# Reading the interface between a nanobody and a cupin

The starting design is a nanobody of 121 residues, modelled with its framework and its CDR2 and CDR3 loops against the strands and loops of a cupin domain-containing protein from Streptomyces.

Target sequence: MTASADGPAARARRAAGPVRKFGRPLAEGVTLNDLVLPRAIGKDMPFTLNTAVVEAGAELPLHSHPQHEIWVVSTGRGVLVRGEETFPIGEGDVVLFESGIEHHLTNTGADELRLVSVYWGDTC

Starting design: QVQLVESGGGLVQAGGSLRLSCAASGYNPDTETIGWFRQAPGKEREGVAAMIAKKGKTLYADSVKGRFTISRDKGKNTVYLQMDSLKPEDTATYYCAAYHPFDPGDDQIHWGQGTQVTVSS

A model of the two together, with the target as the first chain:
Amino acid sequence: MTASADGPAARARRAAGPVRKFGRPLAEGVTLNDLVLPRAIGKDMPFTLNTAVVEAGAELPLHSHPQHEIWVVSTGRGVLVRGEETFPIGEGDVVLFESGIEHHLTNTGADELRLVSVYWGDTC
Amino acid sequence: QVQLVESGGGLVQAGGSLRLSCAASGYNPDTETIGWFRQAPGKEREGVAAMIAKKGKTLYADSVKGRFTISRDKGKNTVYLQMDSLKPEDTATYYCAAYHPFDPGDDQIHWGQGTQVTVSS
């Protein structure tokens, strides 16, 4: 018998519910939700975790940043411009942005496009 | 560096009005979004109104749309929140905040210290 399957700590974590989010607008029809991590793992994480919501027909404008970034598309679909590449993305896709690469996303679907983003590093 | 100082809070009766001010030294409207957030006791801090970087497009939470107006005084770096038709549910500490729209994480947000608004029934 191991404590990892159903120990008190595991039950306590499940009972605490989902990680809280703090939403802020990035652009018209685009919201970034900063995830508020528990103190035990918060400030010392080597990455930042966010979700983003892009309303139908909205755009995440062309931008870049010094962090590396990964997107995981949770729902919806769109067209991504990454550097010189243009390609569709949809549910389940994983996309990498190396430090400084410009990117622009358009929600081409009829519903919200939702993604999880992970940022790390600070290189340009 | 950005420094934000809120003022103008107070006690007001339901149906009344208040205007909050945010003195935003070092704020660059071409690159930073500035907005108002509020937090009632025991609740999460929530966005109320924002003025998006560069174009200054204004956005509002549904709960305040039509009642609150965000604006900015040219050349003085002061951002306002005009609050009309106030309800007891609007009672909260109001915070001014500024951030680059695409910088990740809540630790990249510059917060003021907050000003209390209390709406009595």

All structures and outcomes here come from computation, not from measurement. Numbering is sequential along each chain rather than by an antibody scheme.

Binder F37, R45, I109 and W111 gather around target F22, while binder E44 and K57 form salt bridges with target R20 and E28, respectively. CDR3 runs past target R24 and L26 toward H63 and Y119. Each candidate makes replacements in the best binder so far, called the reference.

## Along the target's strands

Problem: The first candidate has A to I at position 50, L to Y at position 59 and I to Q at position 109. A50 grazes target P25, L59 grazes target P25 and A27, and I109 rests on target F22 and R24. What outcome would you anticipate?

Solution: A predicted decline, with no reliable binding pose. Added bulk may crowd target P25, or polar glutamine may suit target F22 poorly.

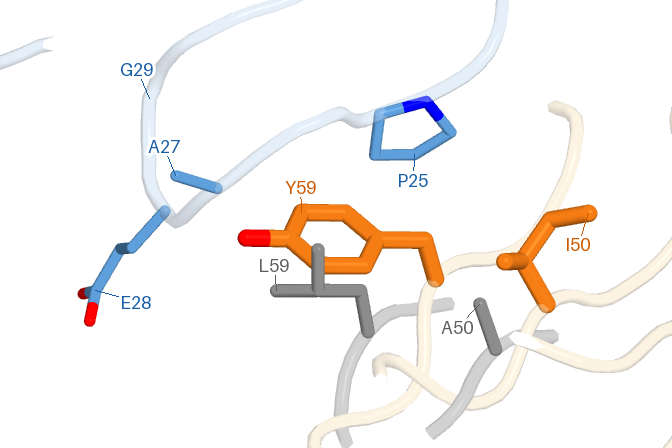
L to Y at position 59 and A to I at position 50, old side chains gray and new ones orange, with target P25 and A27 in blue. Only one of the repeated predictions is pictured each time, with dashes for its possible hydrogen bonds; the text counts only contacts that most of the models share.

Problem: Binder D106 lies against target D34. After D to P at position 106, does the binder attach better?

Solution: No, it is predicted to attach about as before, so the reference stays. Proline still meets target D34, suggesting that removing this negative charge is not enough by itself.

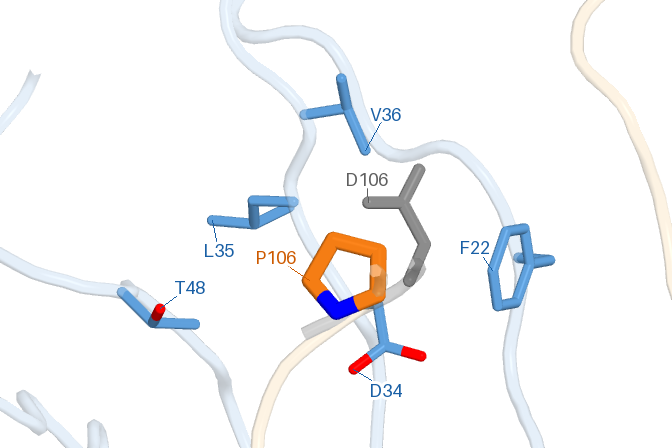
D to P at position 106, near target F22 and D34.

Problem: Binder P101 touches target L26, F102 touches target L26, L60, P61 and H63, and D106 touches target D34. How would P to D at position 101, F to I at position 102 and D to V at position 106 change engagement?

Solution: They weaken predicted engagement, leaving the pose uncertain. A charge beside hydrophobic target L26 and the loss of a broad ring are both plausible causes.

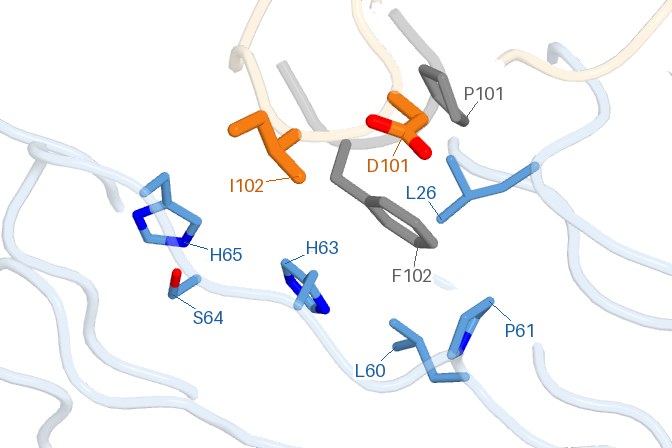
F to I at position 102 and P to D at position 101, near target L26, L60 and H63.

Problem: Binder Y99 leans on target R24 and hydrogen-bonds to the target's P25 backbone, while P104 nestles against target T48, Q67 and Y119. Do Y to F at position 99 and P to N at position 104 improve complementarity?

Solution: No, modelled binding worsens, and no dependable pose emerges. Phenylalanine lacks the hydrogen-bonding hydroxyl, and asparagine may loosen a loop that proline restrains.

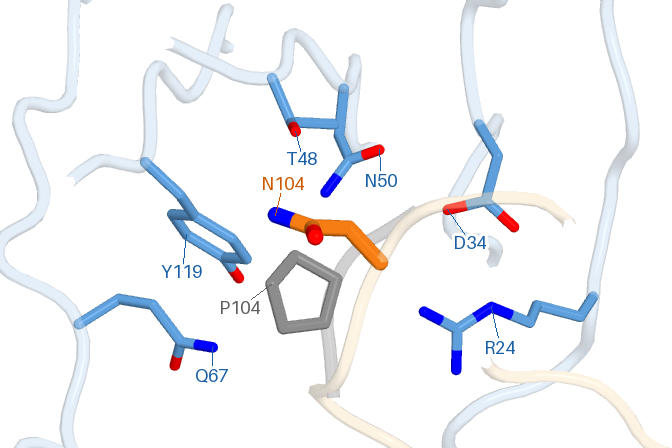
P to N at position 104, near target T48, Q67 and Y119.

Problem: Assume D to Q at position 103, P to K at position 104 and D to E at position 107. D103's backbone hydrogen-bonds to target R24, P104 meets target T48, Q67 and Y119, and D107 has no lasting contact. Is binding predicted to drop?

Solution: No, it is predicted to stay level, and the reference stands. Q103 only brushes target R24, and binder G105 and D106 release target D34. K104 still reaches target Q67 and Y119, which may help explain the tolerance.

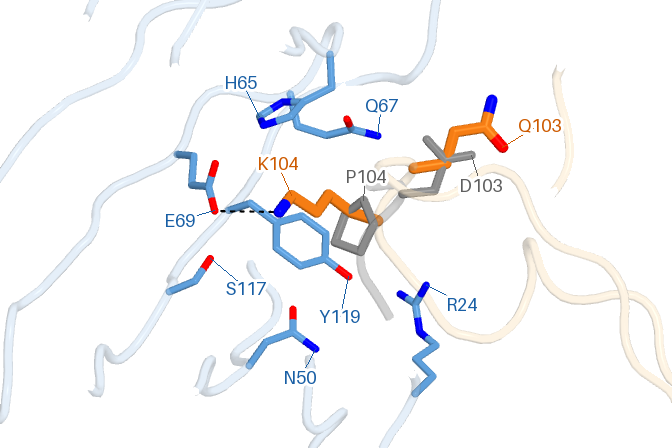
P to K at position 104 and D to Q at position 103, near target R24, Q67 and Y119.

Problem: Binder D103 holds target R24 through its backbone, and I109 covers target F22 and R24. What would you expect from D to I at position 103 with I to F at position 109?

Solution: Essentially no predicted change, so neither is kept. Both new residues preserve those contacts. Gains elsewhere, including a backbone hydrogen bond between binder G47 and target G23, may offset losses that include hydrogen bonds to target P25 and D34.

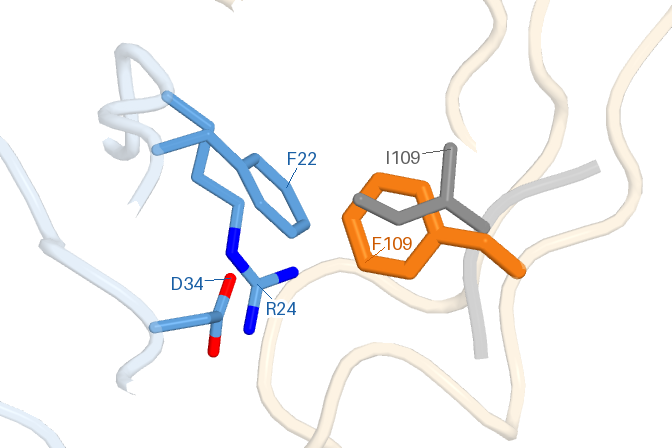
I to F at position 109, near target F22 and R24.

Problem: Binder A50 skims target P25, Y99 engages target R24 and P25, and I109 meets target F22 and R24. After A to E at position 50, Y to L at position 99 and I to F at position 109, is attachment better?

Solution: No, it is predicted to be poorer, with no trustworthy pose. F109 is tolerated in the previous candidate, so suspicion falls on the added charge or the missing tyrosine.

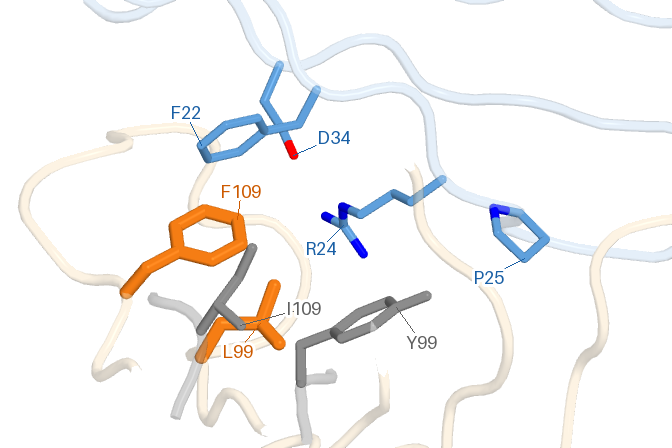
I to F at position 109 and Y to L at position 99, near target F22, R24 and P25.

Problem: How would Y to H at position 99 alone change engagement, given tyrosine's contacts with target R24 and P25?

Solution: It weakens computed engagement, and the binder finds no convincing placement. The shorter histidine probably cannot reproduce tyrosine's reach and packing.

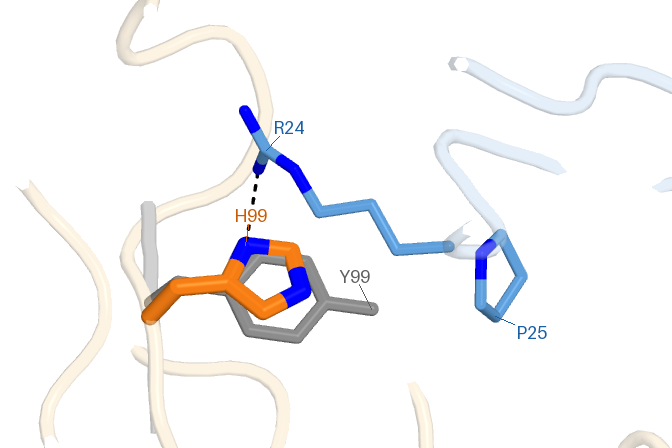
Y to H at position 99, near target R24 and P25.

## CDR3 and its neighbours

Problem: Binder F102 touches target L26, L60, P61 and H63, D103 bonds to target R24, and D106 adjoins target D34. Do F to Y at position 102, D to Q at position 103 and D to I at position 106 improve complementarity?

Solution: Yes, predicted binding improves greatly, and this becomes the reference. Q103 keeps the backbone bond and adds a hydrogen bond to target Q67. I106 settles on target F22, although Y102 retains only target H63 and I109 leaves target R24. Trading two acidic side chains for a hydrogen bond and hydrophobic packing may explain the gain, but no single replacement can claim it.

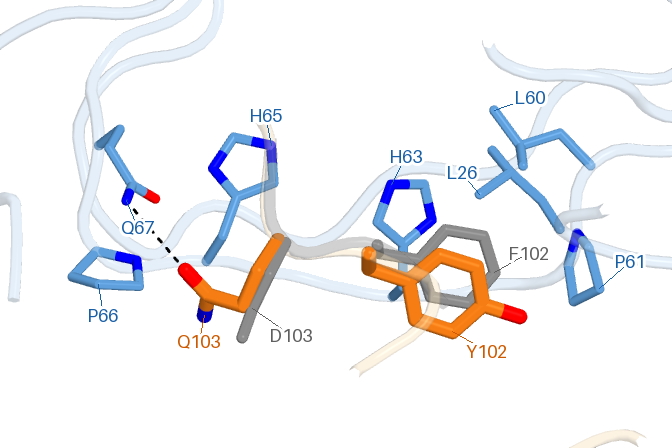
F to Y at position 102 and D to Q at position 103, near target H63, P66 and Q67.

Problem: In this reference, I52 grazes target P25 and L26, and I109 rests on target F22. Assume I to V at position 52 and I to F at position 109. Is binding predicted to drop?

Solution: No, it is predicted to rise, and both replacements carry forward. V52 makes no lasting contact, while F109 lies against target R24, which Y99 now only brushes. Binder G47 bonds to target G23 and L59 gains target L26 and A27, though K57 loses its salt bridge. A ring may suit arginine's flat, charged group, but F109's earlier level result suggests that context matters.

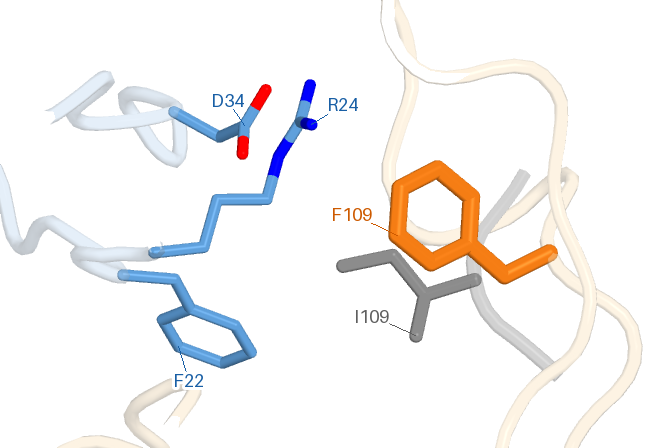
I to F at position 109, near target F22, R24 and D34.

Problem: Binder Y102 now meets target L26 and H63, Q103 meets target P66, and P104 meets target T48, Q67 and Y119. What would you anticipate from Y to S at position 102, Q to L at position 103 and P to W at position 104?

Solution: A steep predicted decline, without a reliable pose. Losing a ring and an amide while replacing compact proline with tryptophan may disrupt the loop's fit.

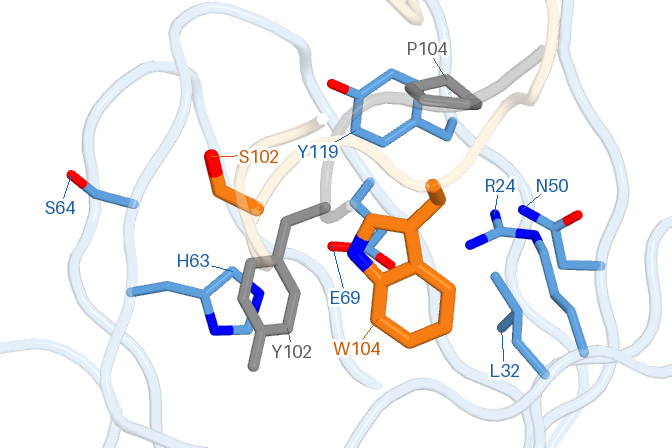
P to W at position 104 and Y to S at position 102, near target H63 and Y119.

Problem: Binder Y102 covers target L26 and H63, and P104 sits against target T48, Q67 and Y119. After Y to V at position 102 and P to V at position 104, does the binder attach better?

Solution: No, it is predicted to attach far less well, and its placement is unresolved. Hydrophobicity alone seems insufficient, as valine offers neither tyrosine's reach nor proline's backbone constraint.

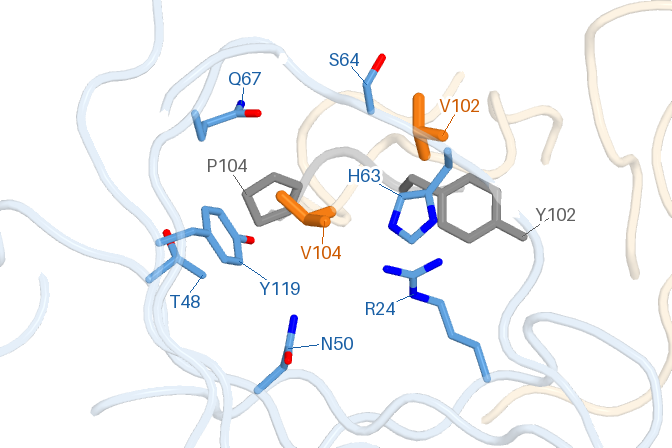
Y to V at position 102 and P to V at position 104, near target H63, Q67 and Y119.

Problem: Binder L59 lines target P25, L26 and A27, Y99 brushes target R24, and Y102 touches target L26 and H63. How would L to F at position 59, Y to F at position 99 and Y to F at position 102 change engagement?

Solution: They sharply weaken modelled engagement, and no clear pose remains. Either missing hydroxyl, or the bulk at position 59, could be responsible.

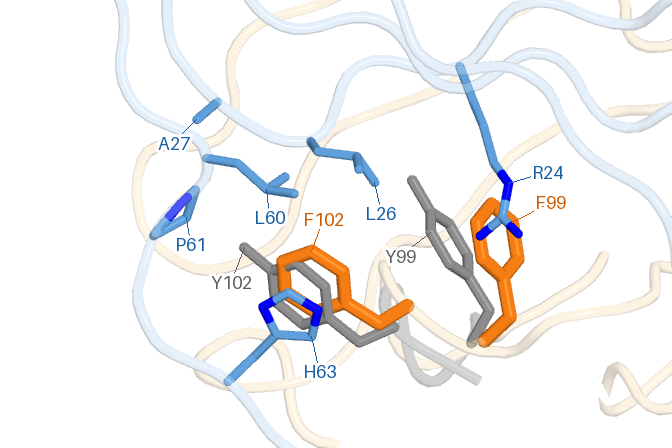
Y to F at positions 102 and 99, near target R24, L26 and H63.

Problem: Binder Y102 contacts target L26 and H63, P104 contacts target T48, Q67 and Y119, and I106 contacts target F22 and D34. Do Y to T at position 102, P to F at position 104 and I to R at position 106 improve complementarity?

Solution: No, predicted binding worsens greatly, and the pose shifts. T102 keeps only target H63, F104 meets target H65 and Y119, and R106 merely skims target D34 despite their opposite charges. Binder K65 loses a salt bridge to target E28, and P101 loses a backbone bond to target R24. The reshaped loop probably displaces the wider interface.

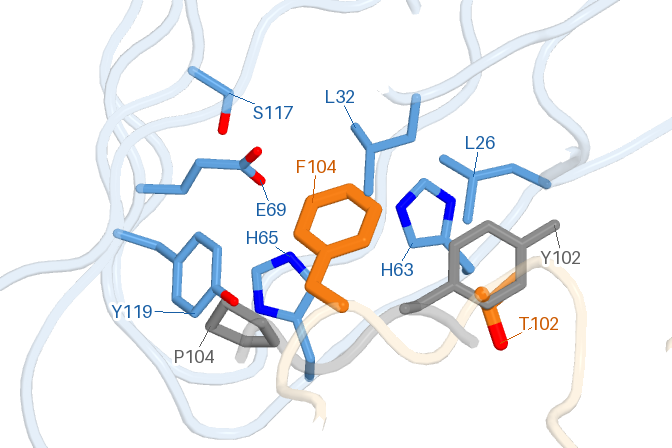
P to F at position 104 and Y to T at position 102, near target H63, H65 and Y119.

## Around target R24 and L26

Problem: Assume Y to F at position 99 alone, where tyrosine makes only glancing contact with target R24. Is binding predicted to drop?

Solution: Yes, it is predicted to drop sharply. F99 still grazes target R24, but binder P101 loses its backbone hydrogen bond to that arginine. Only a hydroxyl is removed, so that group may support the loop's shape.

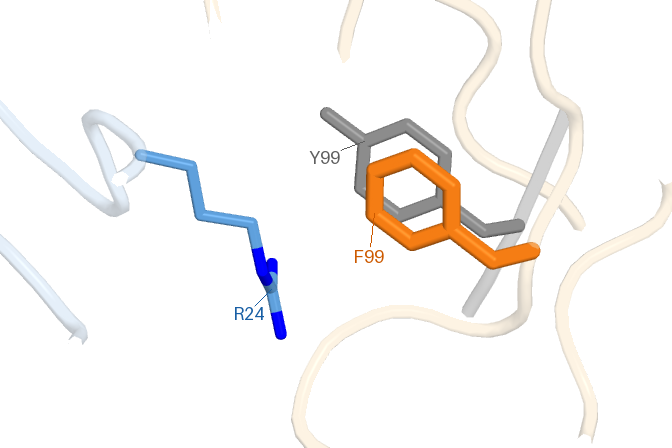
Y to F at position 99, near target R24.

Problem: Binder P101 hydrogen-bonds through its backbone to target R24. If you try P to L at position 101, what outcome would you anticipate?

Solution: A predicted improvement, giving a new reference. L101 keeps the bond and adds contact with target L26. Binder Y102 reaches target L60, and Q103 regains hydrogen bonds to target R24 and Q67. Leucine probably supplies hydrophobic packing while letting its neighbours settle.

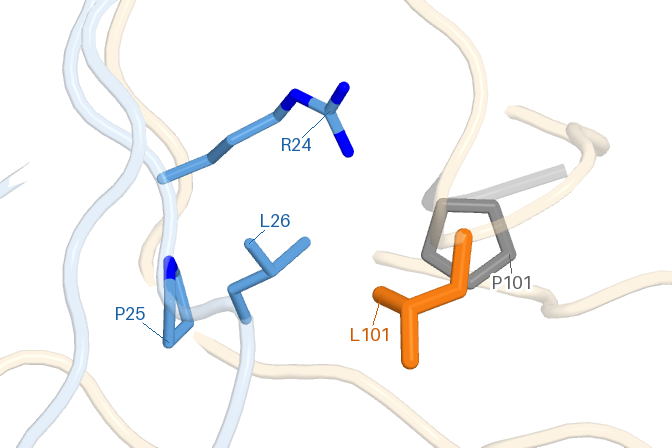
P to L at position 101, near target R24, P25 and L26.

Problem: Binder Y99 still only brushes target R24. After Y to H at position 99 in this reference, does the binder attach better?

Solution: No, predicted attachment is much poorer. H99 also brushes target R24, but Y102 loses target L60, and Q103 loses target P66 and Q67. Again, tyrosine appears to organise contacts further along CDR3.

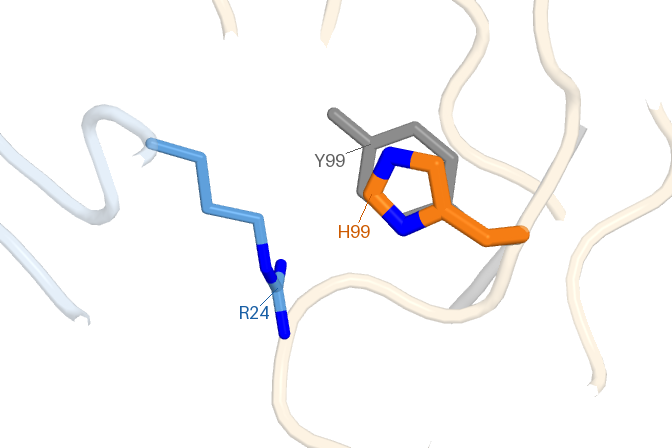
Y to H at position 99, near target R24.

Problem: Binder L59 lines target P25, L26 and A27, and Y102 spans target L26, L60 and H63. How would L to I at position 59 and Y to N at position 102 change engagement?

Solution: They weaken predicted engagement. I59 preserves leucine's contacts, whereas N102 keeps only target H63, and Q103 releases target P66 and Q67. The missing ring is the likelier cause, though it is not tested alone.

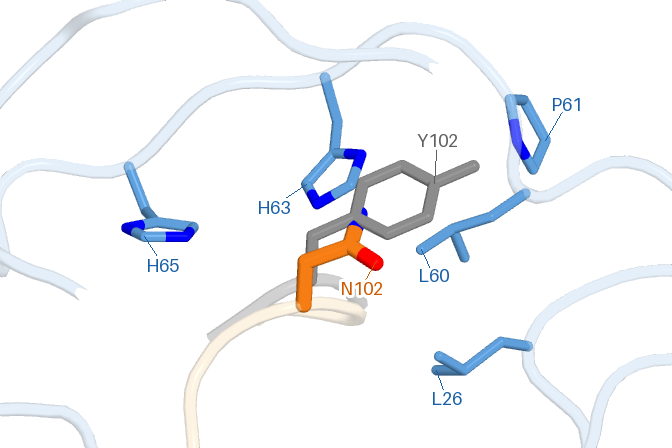
Y to N at position 102, near target L26, L60 and H63.

## The whole interface

The best design carries I to V at position 52, P to L at position 101, F to Y at position 102, D to Q at position 103, D to I at position 106 and I to F at position 109. It is predicted to bind far better than the start, with a confidently modelled interface.

Final design: QVQLVESGGGLVQAGGSLRLSCAASGYNPDTETIGWFRQAPGKEREGVAAMVAKKGKTLYADSVKGRFTISRDKGKNTVYLQMDSLKPEDTATYYCAAYHLYQPGIDQFHWGQGTQVTVSS

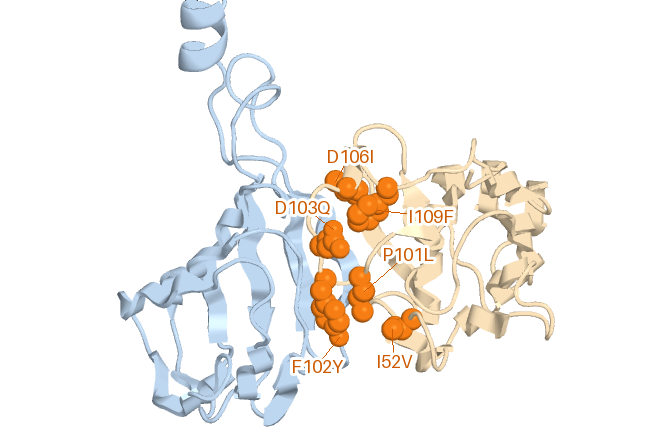
The final complex, with the target pale blue, the binder pale orange and side chains that differ from the start as orange spheres.

The predictions favor a binder that follows the target from R20 to E28. Binder E44 and K65 form salt bridges at the ends, while R45, G47, F37 and L59 hold the strand between them. Binder D62 remains near the like-charged target E55, with an untested effect.

In CDR3, they favor leucine at position 101 against target L26, and tyrosine at position 102 across target L26, L60 and H63. They also favor glutamine at position 103 for bonding to target Q67, proline at position 104 against target T48 and Y119, hydrophobic isoleucine at position 106 on target F22, and phenylalanine at position 109 beside target R24. Of the retained replacements, only L101 shows its benefit in isolation.

Above all, the predictions favor keeping binder Y99, however slight its direct contact looks. They also argue against non-aromatic residues at position 102 and bulky rings at position 104, although those warnings rest on combined replacements.